The target is a WXG100 family type VII secretion target from Lapillicoccus.

Target sequence: MGVFAKGMDPAVIDASGDKFNQFKTELIDIANAVTSTVQTIHSNWEGTDASQFVSDWNGKKAQVTAAADTLGQLGQKLKSNAQQQQSTSAG

Starting binder sequence: DPEELEKNFEKMIKILEAIKEEAKSASDDDETVKAIKQHAAANATELAAEIKKFDRFFQKLAEKKEKEKKE

This is the structural model for those sequences.
């Protein structure tokens, strides 16, 4: 255990930042995979239901990527806080 | 591939739930980080519910297409 509070331990903060950065990457990758598969369905399945599903997903993709961007901002802020705290402690 | 889409929806839901848990697990964050975590958790909750609806919609669509093949 370091001399820091749990939430202010640079190692714990840095690890949490890494997790949020990883979540961003995974969410973007999955959103892209879903989008690609949805486009394949559009090409192969006919009907109003298939078209509606594809249209609904295309409309929601931006919300997913915006959420991923928030995770990246959080990850960057946490890692910056960890480095700042470590530098301050080291003197 | 319909199976691949369902797997990707499930993965997305699992990641969104993990985001919620990680946002709740940290303590003694500064006020800016706390605000961003609350926003991230709220977004993850909303998106998880929305993706579950997409998953259910797709399951119904896939079942419908399967029945059409067996006609």
């Amino acid at each position: 255990m370091g001399v820091f509070a749990k939430g202010m331990d640079p190692a714990v903060i840095d690890a949490s930042g890494d997790k949020f950065n990883q979540f961003k990457t995974e969410l973007i990758d999955i959103a892209n995979a879903v989008t690609s598969t949805v486009q394949t369905i559009h090409s192969n399945w006919e009907g109003t239901d298939a078209s509606q599903f594809v249209s609904d997903w295309n409309g929601k993709k931006a919300q997913v990527t915006a959420a991923a961007d928030t995770l990246g901002q959080l990850g960057q802020k946490l890692k910056s806080n960890a480095q700042q705290q470590q530098s301050t402690s080291a003197g | 591939d319909p199976e691949e889409l369902e797997k990707n929806f499930e993965k997305m839901i699992k990641i969104l739930e993990a985001i919620k848990e990680e946002a709740k697990s940290a303590s003694d964050d500064d006020e800016t980080v706390k605000a961003i975590k609350q926003h991230a958790a709220a977004n993850a909750t909303e998106l998880a519910a929305e993706i579950k609806k997409f998953d259910r919609f797709f399951q119904k669509l896939a079942e419908k297409k399967e029945k059409e093949k067996k006609e």

All structures and binding outcomes here are predictions from modeled complexes, not measurements.

Round 1. How does the starting binder respond to A18I/D29L?

Prediction: Predicted affinity falls sharply. Binder Ala18, in helix 1, originally rests against target Phe23, while Asp29, in the loop between the helices, only grazes target Gly7. The variant cannot be placed reliably on the target, so the cause is unresolved.

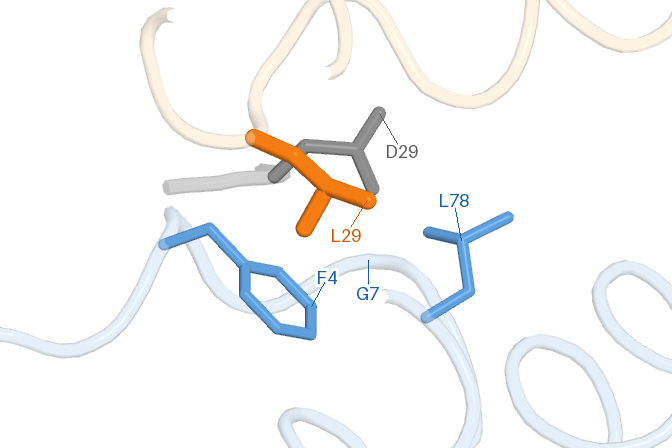
D29L near target Phe4, Gly7 and Leu78, with the old side chain gray, the new one orange and target residues blue. Throughout, dashed lines are the polar contacts of just the one model drawn; the text follows the consensus of the predictions, so the two can differ.

Round 2. What does I19K/V33P/F54A do to the starting binder?

Prediction: The calculation strongly disfavors it, and no dependable pose emerges. Originally, binder Ile19 meets target Phe23 and Leu71, Val33 meets target Leu78, and Phe54 lies against target Phe53, Asp56, Trp57 and Lys60. A charge among nonpolar groups, a proline in helix 2 and a lost aromatic ring could each be responsible.

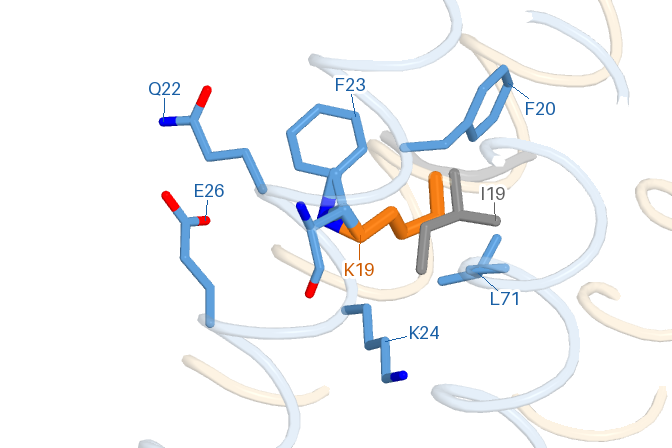
I19K with target Phe20, Phe23 and Leu71 among its neighbors.

Round 3. How does I19L/T32G/L47Y/K64G compare with the start?

Prediction: It scores far below. Binder Leu19 keeps isoleucine's partners and adds target Phe20, while Tyr47 trades target Val64 for Ala67. The glycines give up Thr32's contact with target Lys77 and Lys64's salt bridge to target Asp49. They may also loosen helix 2, though no edit is isolated.

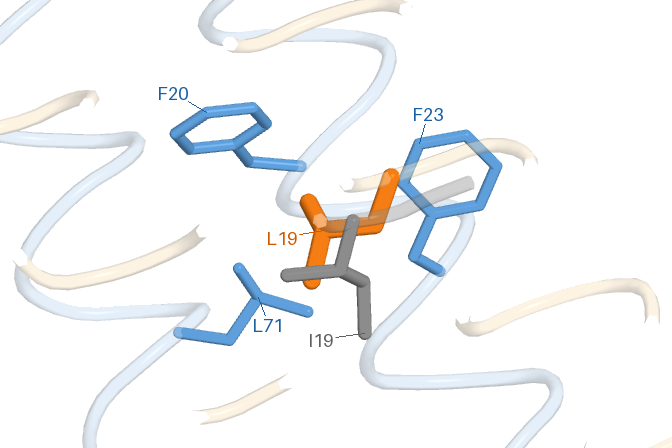
I19L beside target Phe20, Phe23 and Leu71.

Round 4. What follows from F9Q/E22R/A40P?

Prediction: The set is predicted to be severely damaging, with no trustworthy pose. Binder Phe9 had covered target Val34, Phe53 and Trp57, a poor setting for polar glutamine. Arginine replaces the salt bridge from binder Glu22 to target Lys19 with potential repulsion, and Pro40 may disrupt helix 2. The starting design remains the running best.

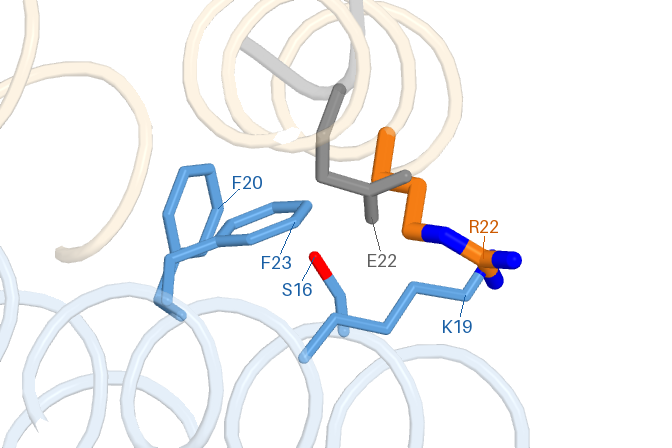
E22R laid onto the earlier design's pose, with target Ser16, Lys19, Phe20 and Phe23.

Round 5. Where does M12I/S25D/H39K/K64R land?

Prediction: It scores about level with the start and is not kept. Binder Ile12 retains target Leu27 and Ile30 but lacks methionine's reach to Ala31, Trp57 and Val64. Binder Lys39 settles against target Thr70, Arg64 preserves the bridge to target Asp49, and Asp25 stays clear of the target.

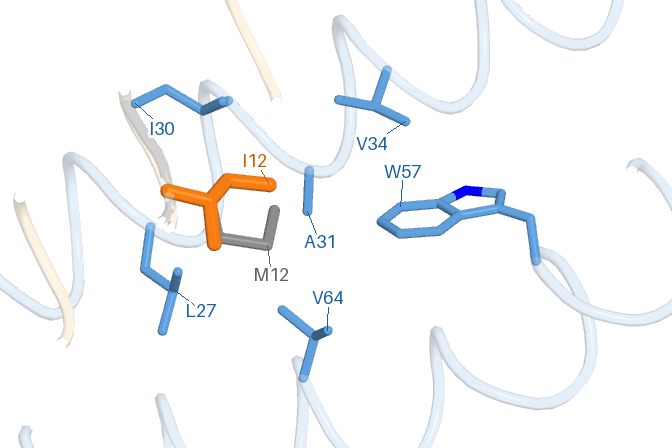
M12I with target Leu27, Ile30, Ala31, Val34, Trp57 and Val64.

Round 6. What is the effect of F9L/V33I/F57M?

Prediction: Predicted affinity hardly moves, so the start stands. Binder Leu9 holds target Val34 but loses Phe53 and Trp57. Binder Ile33 adds target Lys77 to its Leu78 contact, and Met57 shifts from target Phe53 to Asp56. A ring at binder position 9 thus seems dispensable in this combination.

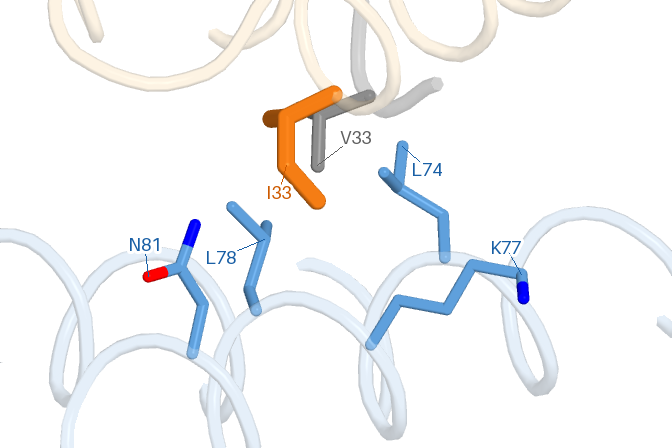
V33I near target Leu74, Lys77, Leu78 and Asn81.

Round 7. How does A23W/K65R fare?

Prediction: Predicted affinity decreases steeply. Binder Ala23 only brushed target Phe20, whereas tryptophan presses on Phe20 and Leu74. Binder Arg65 stays on target Trp45 and moves its backbone hydrogen bond from target Glu46 to Asn44. Binder Lys37 loses target Phe20 and Leu5 loses target Val38, so the large ring may be unsettling the fit.

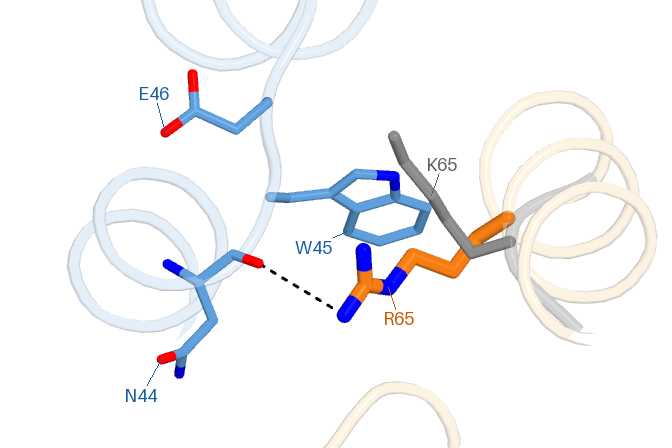
K65R beside target Asn44, Trp45 and Glu46.

Round 8. What happens with L16F/A26V?

Prediction: Predicted affinity rises, and this becomes the running best. Binder Phe16 sits on target Leu27, as leucine did. In the loop, Ala26 had no lasting partner, but valine reaches target Ser16 and Leu78, and binder Asp30 gains a salt bridge to target Lys77. Better loop anchoring is a plausible reason, although Phe16 may contribute.

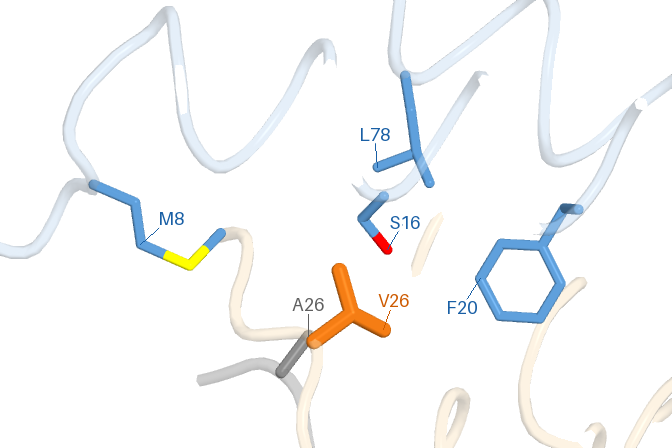
A26V with target Met8, Ser16, Phe20 and Leu78.

Round 9. With L16F/A26V in place, what does A18D/E46K do?

Prediction: The pair is predicted to be tolerated, with no clear gain, and is set aside. Binder Asp18 still touches target Phe23, and Lys46, in helix 2, just skims target Gln63. Both positions probably lie at the rim, where charges can remain in water.

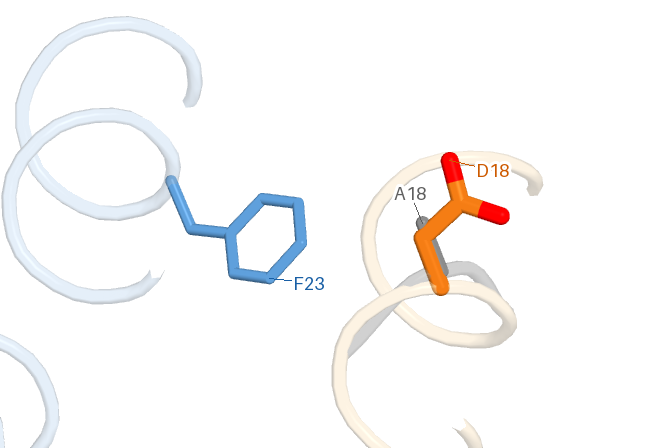
A18D next to target Phe23.

Round 10. How does N8L/F16M/N43W/F58W compare with the running best?

Prediction: It scores below. Binder Leu8 adds target Ala33 to Ile30 and Val34, and Trp43 now leans on target Ala67 and Leu71. Binder Met16 keeps target Leu27, and Trp58 keeps target Ile41, Trp45 and Phe53. Binder Lys65 loses its hydrogen bond to the target backbone, but the contacts do not clearly explain the decline.

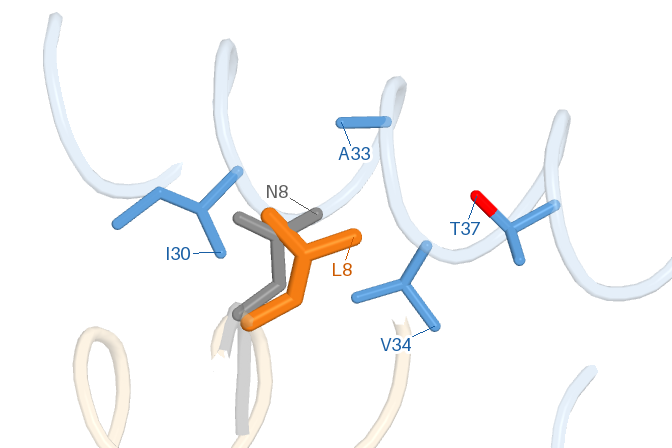
N8L with target Ile30, Ala33, Val34 and Thr37.

Round 11. What comes of T32E/K65R?

Prediction: The calculation is essentially indifferent, and neither edit is retained. Binder Glu32 adds a salt bridge to target Lys77, while Arg65 stays on target Trp45 without the backbone hydrogen bond. Since K65R is tolerated here, A23W is the likelier source of the loss in round 7.

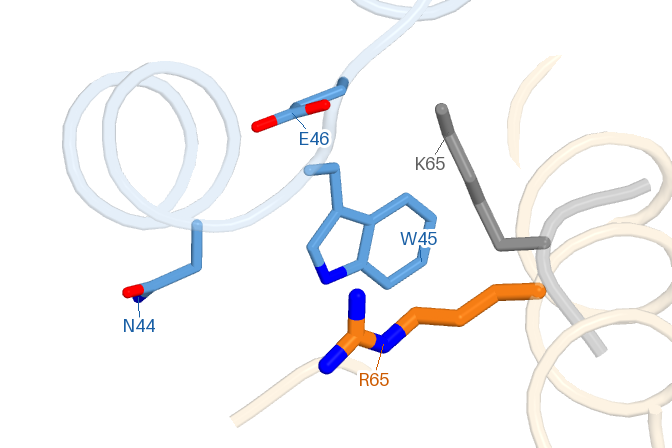
K65R alongside target Asn44, Trp45 and Glu46.

Round 12. How is F9D/I36M/F54Y judged?

Prediction: It is disfavored by the calculation. Binder Asp9 abandons target Val34, Phe53 and Trp57. Binder Tyr54 adds a hydrogen bond to target Asp56, and Met36 extends from target Leu74 to Gln73 and Lys77. With leucine tolerated at position 9 and both polar replacements in losing variants, that site probably needs a hydrophobic side chain.

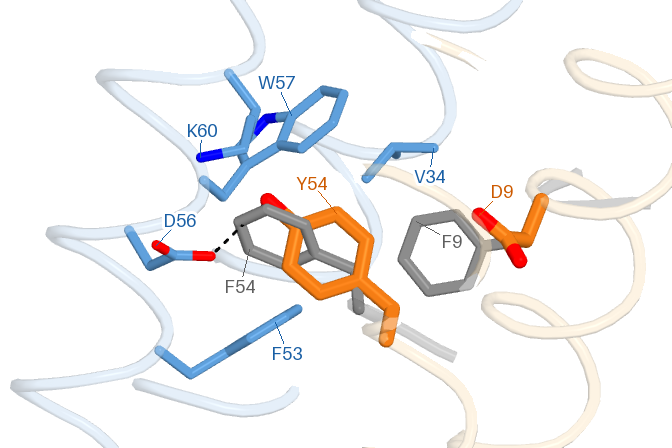
F54Y and F9D with target Val34, Phe53, Asp56, Trp57 and Lys60.

Round 13. What does E22L/E46K/F54L bring?

Prediction: Predicted affinity increases, and all three edits are carried forward. Binder Leu22 gives up glutamate's hydrogen bond to target Ser16 and salt bridge to Lys19, yet still lies against Lys19, Phe20 and Phe23. Those rings plausibly prefer a nonpolar neighbor. Binder Leu54 keeps target Phe53, Asp56 and Trp57, and Lys46 grazes target Gln63. E46K appeared in the neutral round 9, which points toward the leucines without separating them.

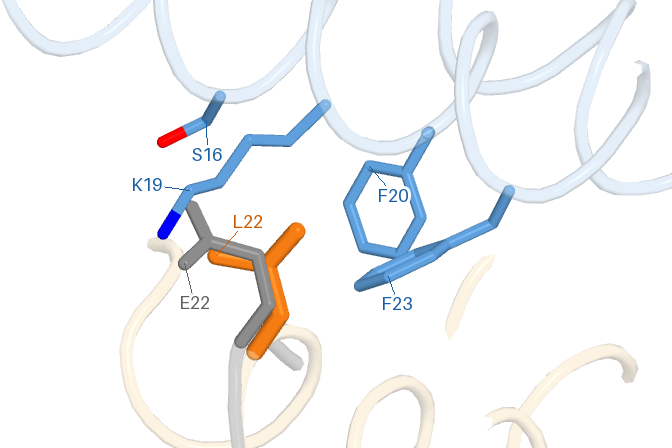
E22L with target Ser16, Lys19, Phe20 and Phe23.

Round 14. What results from adding I36L/D55K/K65H/K67R?

Prediction: The calculation favors the set, making it the running best. Binder Leu36 adds target Gln73 to its Leu74 contact, and His65 takes over lysine's place on target Trp45, which binder Pro2 also contacts. Binder Lys55 and Arg67 have no persistent partners. Improved packing in helix 2 may help, but these modest changes leave the credit uncertain.

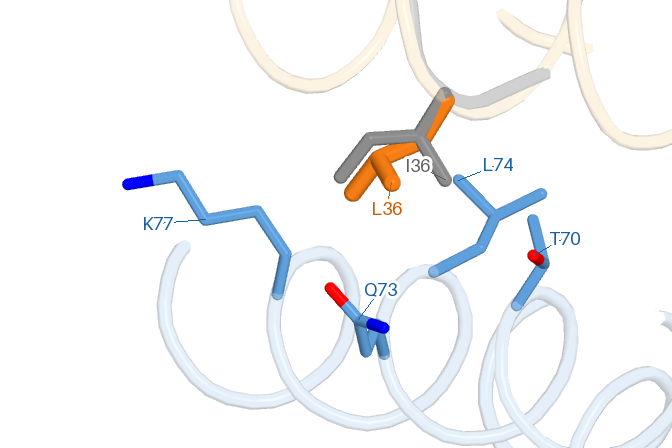
I36L near target Thr70, Gln73, Leu74 and Lys77.

Round 15. How does the running best take A18D/S25T?

Prediction: Predicted affinity holds about steady, and the edits are dropped. Binder Asp18 again keeps target Phe23. Thr25, at the end of helix 1, only brushes target Met8, probably too lightly to matter.

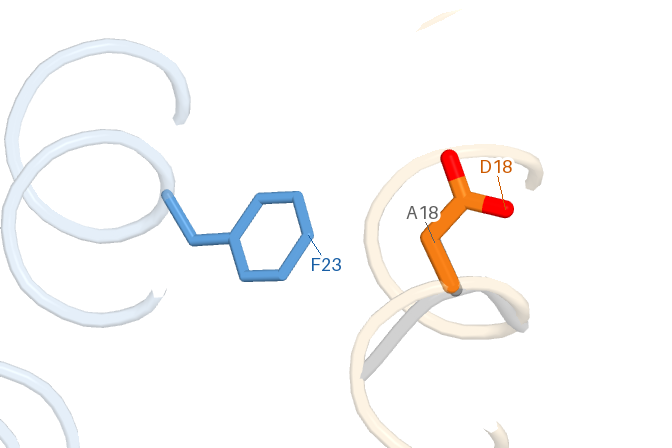
A18D beside target Phe23.

Round 16. What is expected of E17K/A18D/S27E?

Prediction: It scores about even with the running best, which stays. Binder Lys17 remains off the interface and Asp18 stays on target Phe23. In the loop, Glu27 exchanges serine's faint contact with target Gly7 and Met8 for packing on Lys6, with no evident benefit.

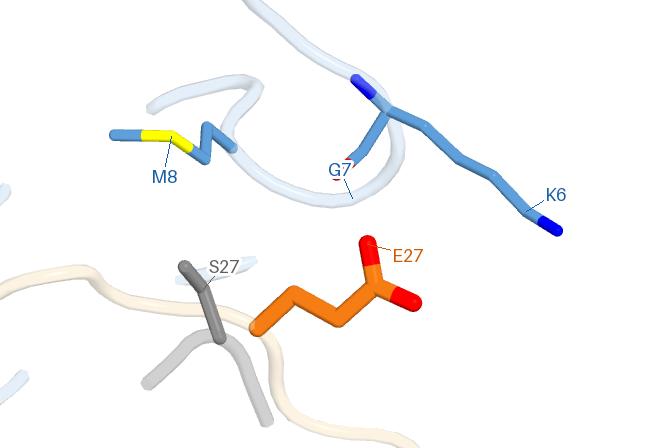
S27E near target Lys6, Gly7 and Met8.

The best design overall comes from round 14 and scores far above the start. It carries L16F/E22L/A26V/I36L/E46K/F54L/D55K/K65H/K67R.

Final binder sequence: DPEELEKNFEKMIKIFEAIKELAKSVSDDDETVKALKQHAAANATKLAAEIKKLKRFFQKLAEKHEREKKE

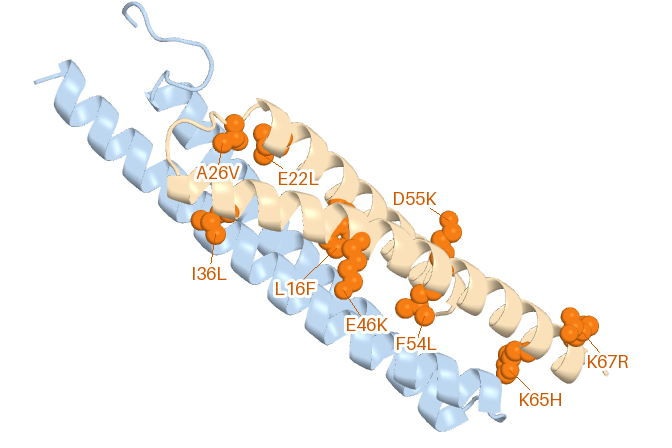
The final complex, with the target pale blue, the binder pale orange and side chains that differ from the start as orange spheres.

The predictions favor a continuous hydrophobic face across both binder helices. In helix 1, Leu5, Phe9 and Met12 cover the target patch around Val34, Phe53 and Trp57, while Ile15, Phe16, Ile19 and Leu22 cover target Phe20, Phe23, Leu27 and Leu71. Binder Val26, Val33 and Leu36 supply medium-sized nonpolar groups to target Leu74 and Leu78. Farther along helix 2, Leu54, Phe58, Leu61 and His65 meet the region of target Trp45, Phe53 and Trp57, where leucine is enough at binder position 54.

Charged partners flank this face: binder Asp30 with target Lys77, Glu50 with target Lys60, and a basic residue at position 64 with target Asp49. Binder positions 17, 18, 25, 27 and 46 tolerate charge.

The predictions argue against polar residues at binder position 9, positive charge at 19 or 22, tryptophan at 23, alanine at 54, and proline or glycine within helix 2. Each was tried only alongside other edits, so these cautions are inferences.